A helical minibinder against an IS200/IS605 family transposase

The starting design is a helical minibinder of 81 residues, and the modelling finds no reliable way to seat it on its target, an IS200/IS605 family transposase from Chloroflexota. All structures and outcomes here are computational predictions, not experimental measurements.

Target sequence: MPYWQLFYHVVWATKNRTPLLTPEVEPIIYGFLRSKAIKMEATVFALNGTVDHVHMVVAIPPKIAVAKFIGQVKAVASTRFNKSGLSPTPFFWQEEYAVFSFDRKRLPNYIAYVERQKEHHTQGTTIPVLERTNGGIIRAVCEPATVYAVEEERWRQELLLLSELT

Starting binder sequence: QKEKEEKKFQKTFKKLHKKIKKILKKEFPDVSDIELYLIVANVLFDAEDFKNENESEVGIEDIPISDKVKEAKKIIKKKKQ

The predicted pose of the binder on its target:
Amino acid sequence: MPYWQLFYHVVWATKNRTPLLTPEVEPIIYGFLRSKAIKMEATVFALNGTVDHVHMVVAIPPKIAVAKFIGQVKAVASTRFNKSGLSPTPFFWQEEYAVFSFDRKRLPNYIAYVERQKEHHTQGTTIPVLERTNGGIIRAVCEPATVYAVEEERWRQELLLLSELT
Amino acid sequence: QKEKEEKKFQKTFKKLHKKIKKILKKEFPDVSDIELYLIVANVLFDAEDFKNENESEVGIEDIPISDKVKEAKKIIKKKKQ
Repeated sequence: MPYWQLFYHVVWATKNRTPLLTPEVEPIIYGFLRSKAIKMEATVFALNGTVDHVHMVVAIPPKIAVAKFIGQVKAVASTRFNKSGLSPTPFFWQEEYAVFSFDRKRLPNYIAYVERQKEHHTQGTTIPVLERTNGGIIRAVCEPATVYAVEEERWRQELLLLSELT
Repeated sequence: QKEKEEKKFQKTFKKLHKKIKKILKKEFPDVSDIELYLIVANVLFDAEDFKNENESEVGIEDIPISDKVKEAKKIIKKKKQ
């Protein structure tokens, strides 16, 4: 039997960060996300967010491309919610997402951070690199190399804070 | 046609929700309205998936294929002007 440990933190927002994930909508959208993830044989360790974005801590089988997994769970959840007719307001995600892999040692830290999402956003204790939902704009070629090096180092430093917040 | 299919699905959902609520509340009186909704929705979507095994999970705005279809339509429209 193959043995694998492939853990990811995935984050994405509603289209235009519209506050669509109300207390009435959130559990239904989360239910559709979880149901699809289970059908794709993934293990969801944590799923939480705010009115305008979602974090998922998940193990994804190596036979499934990460982009395919994320695209499918997002697309199925929004389509099923909209088809159900529960709300007159259509539910749309942003097209983008952000994903980080991490080793098993960090799993409790990522779970705790995601489970406390609403608290982190209220108290200003978010970790910026885990809150970015896209890759941002590509910097112009005129930018000095040191700016890019600082950016890379900063995200590593921000992730080190994860063990302090949990 | 898409709108007619959605309204038919919603009518079926409402009918099934009413029947399942009656049975489930009798056996599990503490089931929440959200849990009941998800149970009914999952039953209908699972039945739909079983019937249409290769199609129920695709053709959604977040899938790259749909973006390419939108881009192709834009090109065709420009050519006709």

Each round makes one or more replacements in the parent sequence, meaning the best binder so far, and the variant is judged against that parent.

Round 1 makes p.Leu16Gln in the binder's first helix, and the variant scores far above the starting design. The binder now takes up a well-defined position, although Gln16 has no persistent contact with the target. Exchanging a hydrophobic side chain for a polar amide may alter how the binder's helices settle together, but the contacts do not explain the gain. The variant becomes the parent sequence.

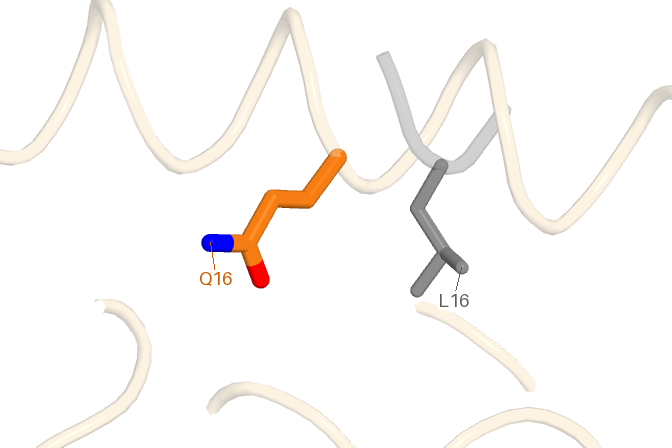
The p.Leu16Gln site, with the old side chain in gray and the new in orange; target residues, blue in close-ups, are too distant to be drawn here. Dashes in these pictures mark polar contacts in a single prediction; the text goes by what most predictions agree on, which may be fewer bonds.

In round 2, p.Phe45Met/p.Asp46Ser in the second helix is expected to reduce affinity greatly. In the parent, Phe45 rests against target Arg80, Lys83 and Ser84, while Asp46 forms salt bridges with target Lys39 and Arg80. With the flat ring exchanged for a flexible chain and the negative charge removed, the binder can no longer be placed reliably. Either loss, or both, could be responsible.

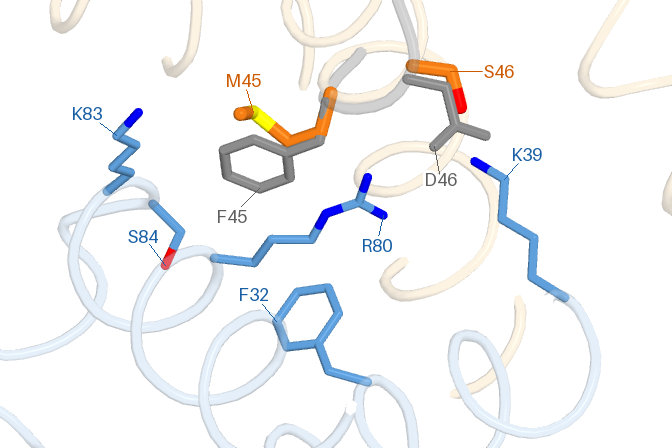
The p.Phe45Met/p.Asp46Ser variant overlaid on the parent's pose, with target Phe32, Lys39, Arg80, Lys83 and Ser84.

Round 3 tests p.Leu38Gln, also in the second helix, and scores far below the parent sequence. Leu38 nestles against target Ile28, Gly31 and Phe32, whereas the variant has no settled binding mode. Glycine leaves room on a helix surface for a partner's side chain, and an amide probably suits this nonpolar hollow poorly because it must shed water to enter.

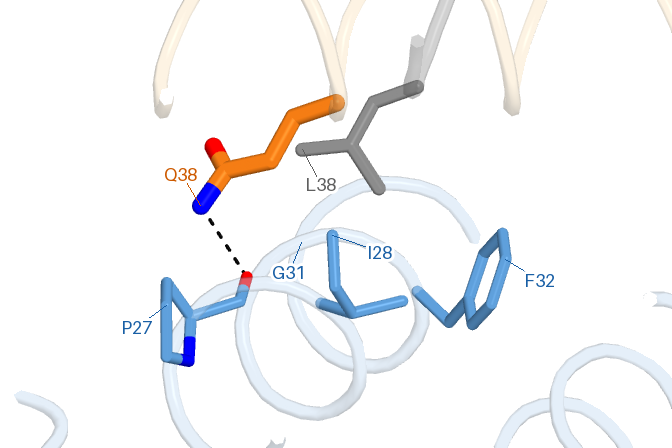
Binder p.Leu38Gln beside target Pro27, Ile28, Gly31 and Phe32.

The pair p.Phe9Glu/p.Ala41Arg, in round 4, is expected to reduce affinity sharply. Phe9 in the first helix only grazes target Lys83, and Ala41 in the second lies against target Phe32. The variant has no dependable position on the target. A long, charged arginine plausibly cannot fit where a methyl group sat, though its effect is not separated from that of the glutamate.

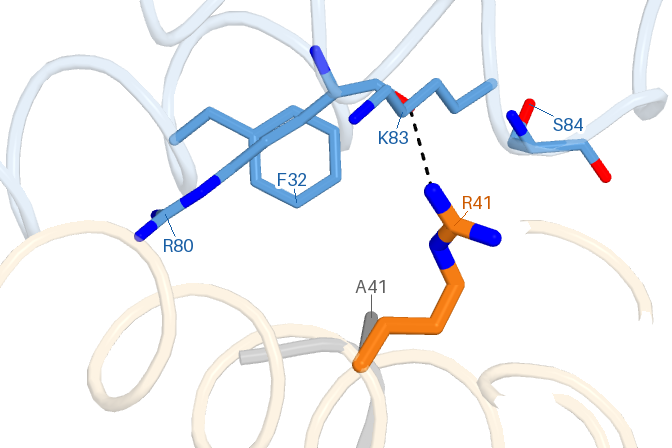
Binder p.Ala41Arg with target Phe32, Arg80, Lys83 and Ser84.

Round 5 introduces p.Phe28Tyr in a binder loop and scores about level with the parent sequence. Neither ring keeps in contact with the target, so the added hydroxyl has no evident partner there. Phe28 stays.

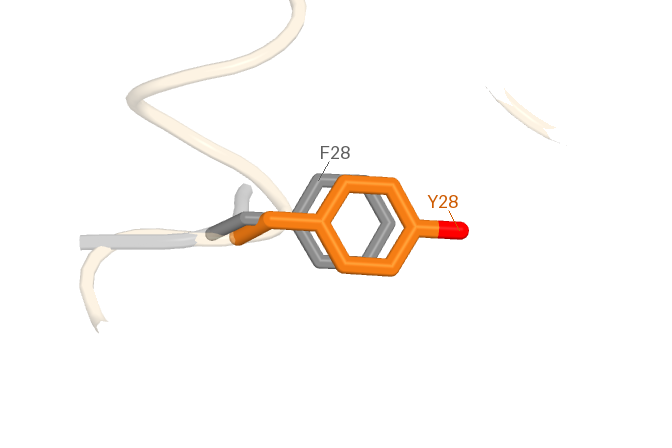
Binder p.Phe28Tyr, with no target residue near enough to draw.

In round 6, p.Lys68Phe in the third helix is expected to enhance affinity. Neither the lysine nor the phenylalanine engages the target steadily. An aromatic side chain might improve packing within the binder, but the interface offers no direct explanation. Phe68 joins Gln16 in the parent sequence.

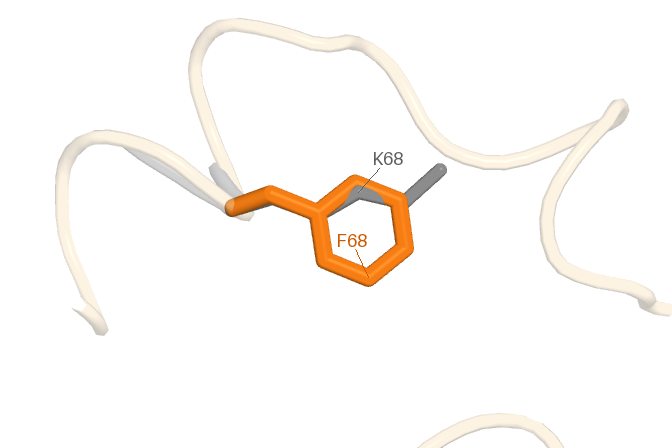
Binder p.Lys68Phe, with no target residue within drawing range.

Round 7 makes p.Ala41Glu, which scores far below the parent sequence. The alanine's contact with target Phe32 gives way to a complex that cannot be modelled with confidence. Here a change at position 41 is enough by itself. Together with the arginine variant, this suggests that the site has little room for a long, charged side chain of either sign.

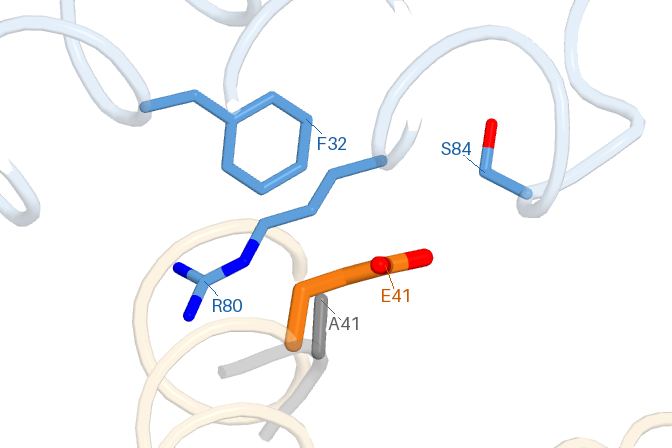
Binder p.Ala41Glu near target Phe32, Arg80 and Ser84.

With p.Glu48Asp in the second helix, round 8 leaves predicted affinity essentially unchanged. Glu48 has no lasting target partner, while the shorter Asp48 forms a salt bridge with target Lys83. Elsewhere, binder Tyr37 loses its hydrogen bond to target Ser84. The changes may offset each other, or each may be worth little, and the replacement is not kept.

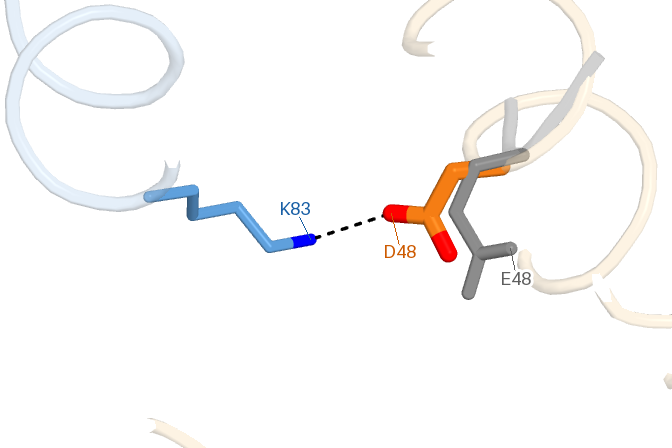
Binder p.Glu48Asp and target Lys83.

Round 9 combines p.Phe9Gln/p.Tyr37Ile and scores far below the parent sequence. Tyr37, in the second helix, lies against target Leu86 and hydrogen-bonds to target Ser84, but isoleucine only brushes Leu86. Gln9 gives up the faint contact with target Lys83, and binder Lys14 loses its hydrogen bond to the backbone of target Gly85. The hold on this target loop seems to loosen, although neither replacement can be blamed alone.

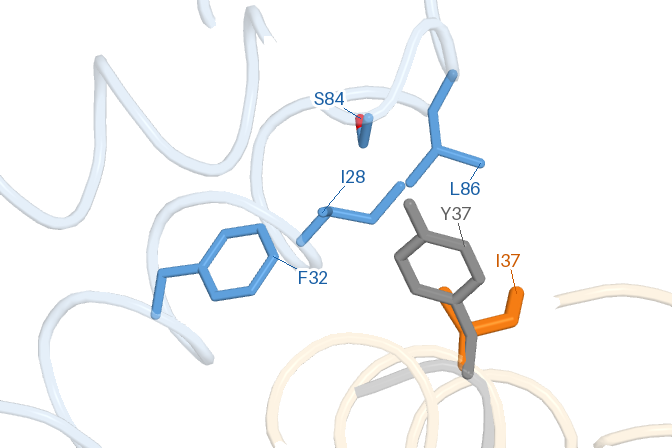
Binder p.Tyr37Ile among target Ile28, Phe32, Ser84 and Leu86.

Round 10, p.Ile34Val near the start of the second helix, scores on a par with the parent sequence. Isoleucine sits against target Pro27, and valine, one carbon smaller, makes glancing contact with target Pro27 and Ile28. This end of the interface appears to accept either branched hydrophobic residue. Ile34 is retained.

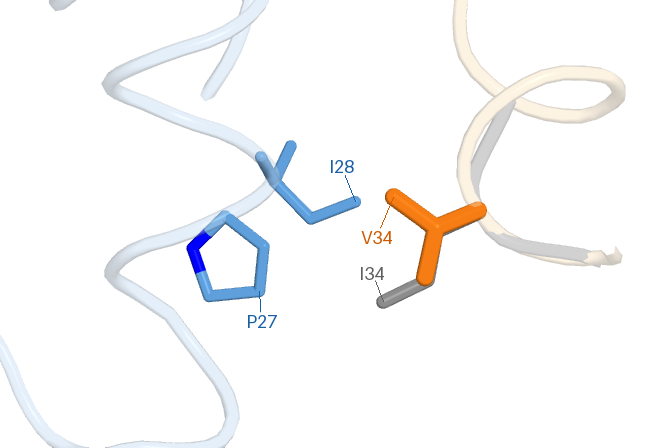
Binder p.Ile34Val beside target Pro27 and Ile28.

In round 11, p.Asp46Trp/p.Asp49Glu in the second helix is expected to reduce affinity by a wide margin. Tryptophan trades the salt bridges to target Lys39 and Arg80 for slight contact with those residues and target Ser35, while Glu49 preserves the bridge that Asp49 makes to Arg80. Binder Phe45 gains contact with target Phe32 as binder Asn42 loses it, and binder Tyr37 no longer bonds to target Ser84. The loss of charge at position 46 is the likelier cause, but it is not tested alone.

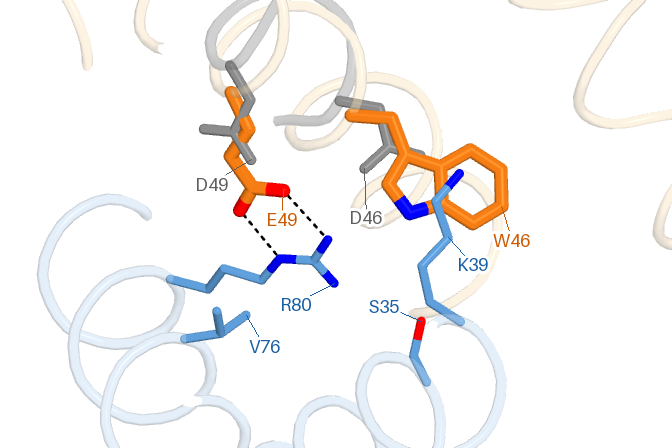
Binder p.Asp46Trp/p.Asp49Glu with target Ser35, Lys39, Val76 and Arg80.

Round 12 places p.Glu6Met/p.Lys18Ala in the first helix and scores above the parent sequence. Glu6 has no stable target contact, whereas Met6 lies against target Lys83, whose long hydrocarbon stem can serve as a nonpolar surface. Position 18 has no steady partner on the target before or after, though alanine may favor the helix, so the credit cannot be assigned. The gain comes despite loss of the hydrogen bond from binder Tyr37 to target Ser84. Both replacements are carried forward.

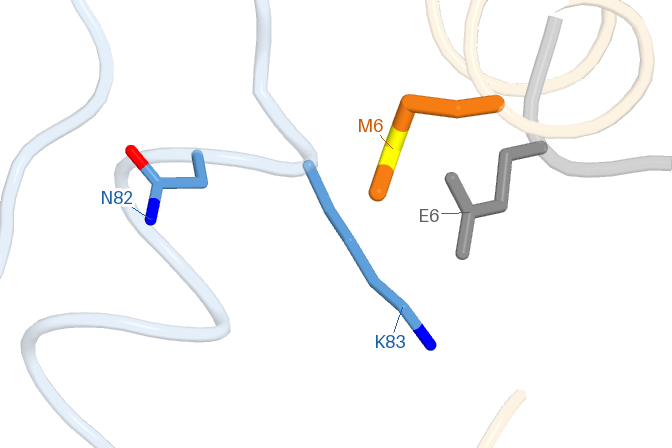
Binder p.Glu6Met next to target Asn82 and Lys83.

Round 13 applies p.Glu48Asp to this new parent sequence, with no appreciable change in expected affinity. Asp48 again forms a salt bridge to target Lys83 that glutamate does not, this time with nothing lost elsewhere. The bridge therefore seems to add little, as is common for ion pairs exposed to water, and Glu48 remains.

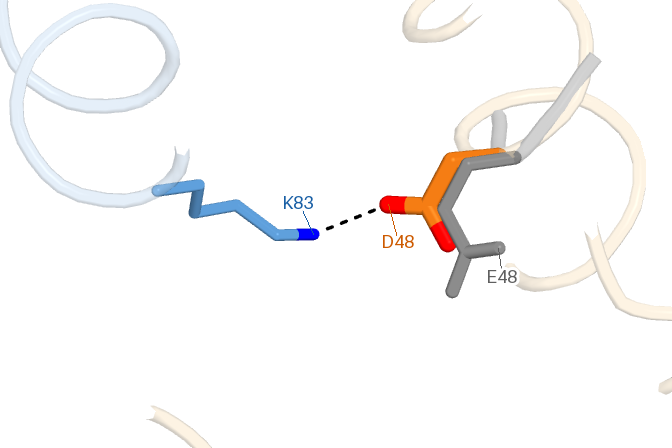
The p.Glu48Asp site of the binder, with target Lys83.

The variant of round 14, p.Tyr37Glu/p.Asp46Ala, scores far below the parent sequence. Tyr37 in this parent packs against target Ile28 and Leu86, while glutamate scarcely reaches Ile28. Ala46 makes none of the aspartate's salt bridges, and binder Asn42 loses both its packing with target Phe32 and its hydrogen bond to target Arg80. A new bridge from binder Asp49 to target Lys39 evidently does not compensate. Nonpolar packing and charge pairing suffer together, so their shares are unknown.

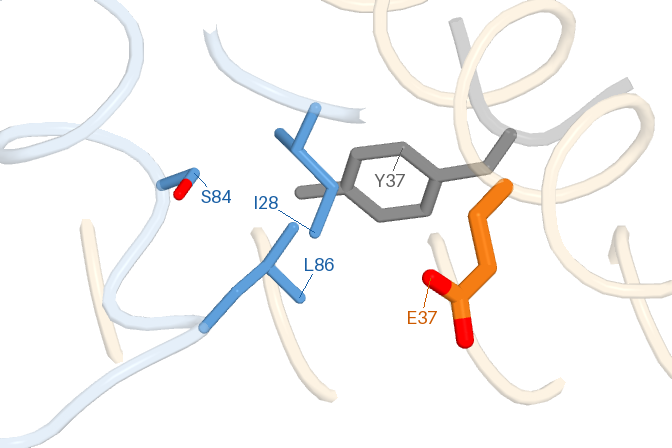
Binder p.Tyr37Glu with target Ile28, Ser84 and Leu86.

Round 15 makes p.Asn42Asp in the middle of the second helix and scores much like the parent sequence. Asn42 touches target Phe32 and hydrogen-bonds to target Ser35 and Arg80. Aspartate keeps the bond to Ser35 and forms salt bridges with target Lys39 and Arg80, but gives up the Phe32 contact. The cost of partly burying a charge may cancel the added attraction. Asn42 is kept.

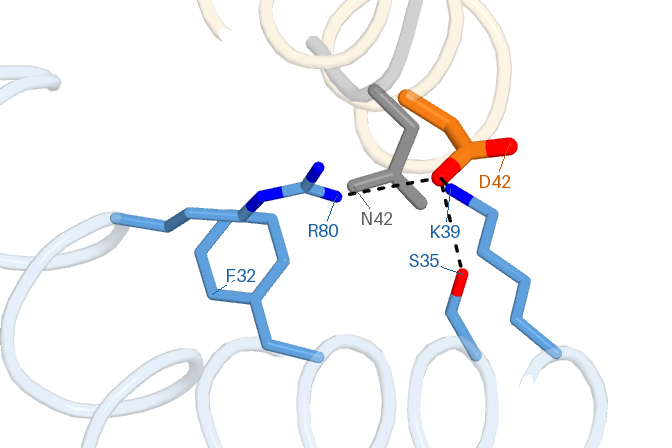
Binder p.Asn42Asp among target Phe32, Ser35, Lys39 and Arg80.

Round 16 returns to p.Ile34Val, and predicted affinity again holds steady. As before, firm contact with target Pro27 becomes light contact with target Pro27 and Ile28, and the parent sequence stands.

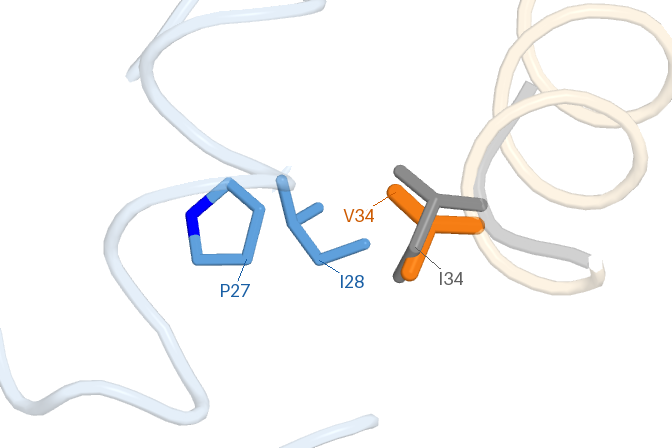
The p.Ile34Val site of the binder, with target Pro27 and Ile28.

In round 17, p.Ile20Thr/p.Ile34Val scores about the same as the parent sequence. Val34 once more skims target Pro27 and Ile28. Position 20, in the first helix, has no sustained target contact as either isoleucine or the more polar threonine. Neither replacement is adopted.

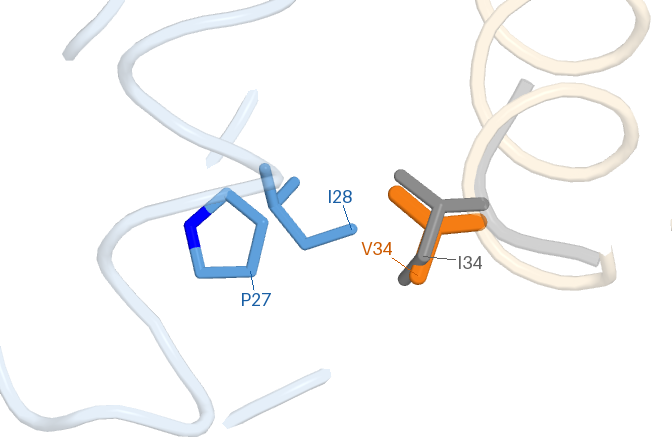
Binder p.Ile34Val in the double variant, next to target Pro27 and Ile28.

The best design is thus the one from round 12, p.Glu6Met/p.Leu16Gln/p.Lys18Ala/p.Lys68Phe. It scores far above the starting design, and its interface is predicted with confidence.

Final binder sequence: QKEKEMKKFQKTFKKQHAKIKKILKKEFPDVSDIELYLIVANVLFDAEDFKNENESEVGIEDIPISDFVKEAKKIIKKKKQ

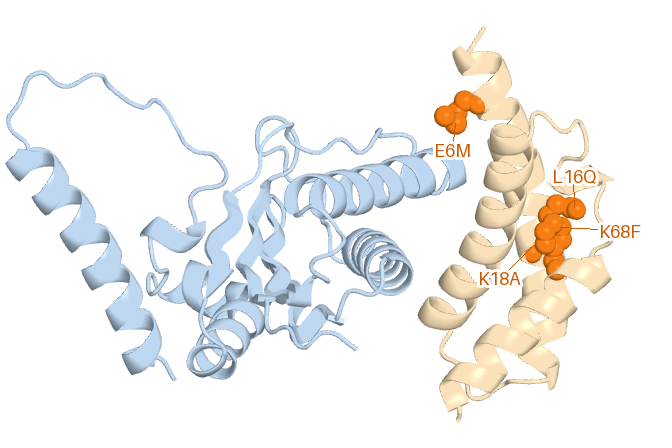
The final complex, with the target in pale blue, the binder in pale orange and the side chains that differ from the start as orange spheres.

The predictions favor a binder whose second helix presents a nonpolar stretch followed by an acidic one. Binder Ile34, Tyr37, Leu38 and Ala41 cover the patch formed by target Pro27, Ile28, Gly31, Phe32 and Leu86. The clearest preferences, each supported by a single replacement, are for a hydrophobic side chain at 38 and a small, uncharged one at 41. Position 34 accepts isoleucine or valine, and at 37 the ring seems to matter more than its hydrogen bond. Further along, position 42 takes asparagine or aspartate to meet target Ser35 and Arg80, and binder Phe45 lies against target Phe32, Arg80, Lys83 and Ser84. Binder Asp46 pairs with target Lys39 and Arg80, and binder Asp49 with Arg80. The case for aromatics at 37 and 45 and an acid at 46 rests on combined replacements.

The first helix adds a flanking surface, on which binder Met6, Phe9, Gln10, Phe13 and Lys14 meet target Asn82 to Gly85 through nonpolar packing and hydrogen bonds to the target backbone. Away from the interface, the predictions also favor Gln16 and Phe68, for reasons the contacts do not reveal. They disfavor putting polar or charged groups in place of Leu38 or Ala41, and variants that remove Asp46 or the interface's aromatic rings, while extra salt bridges from positions 42 and 48 bring no expected gain in affinity.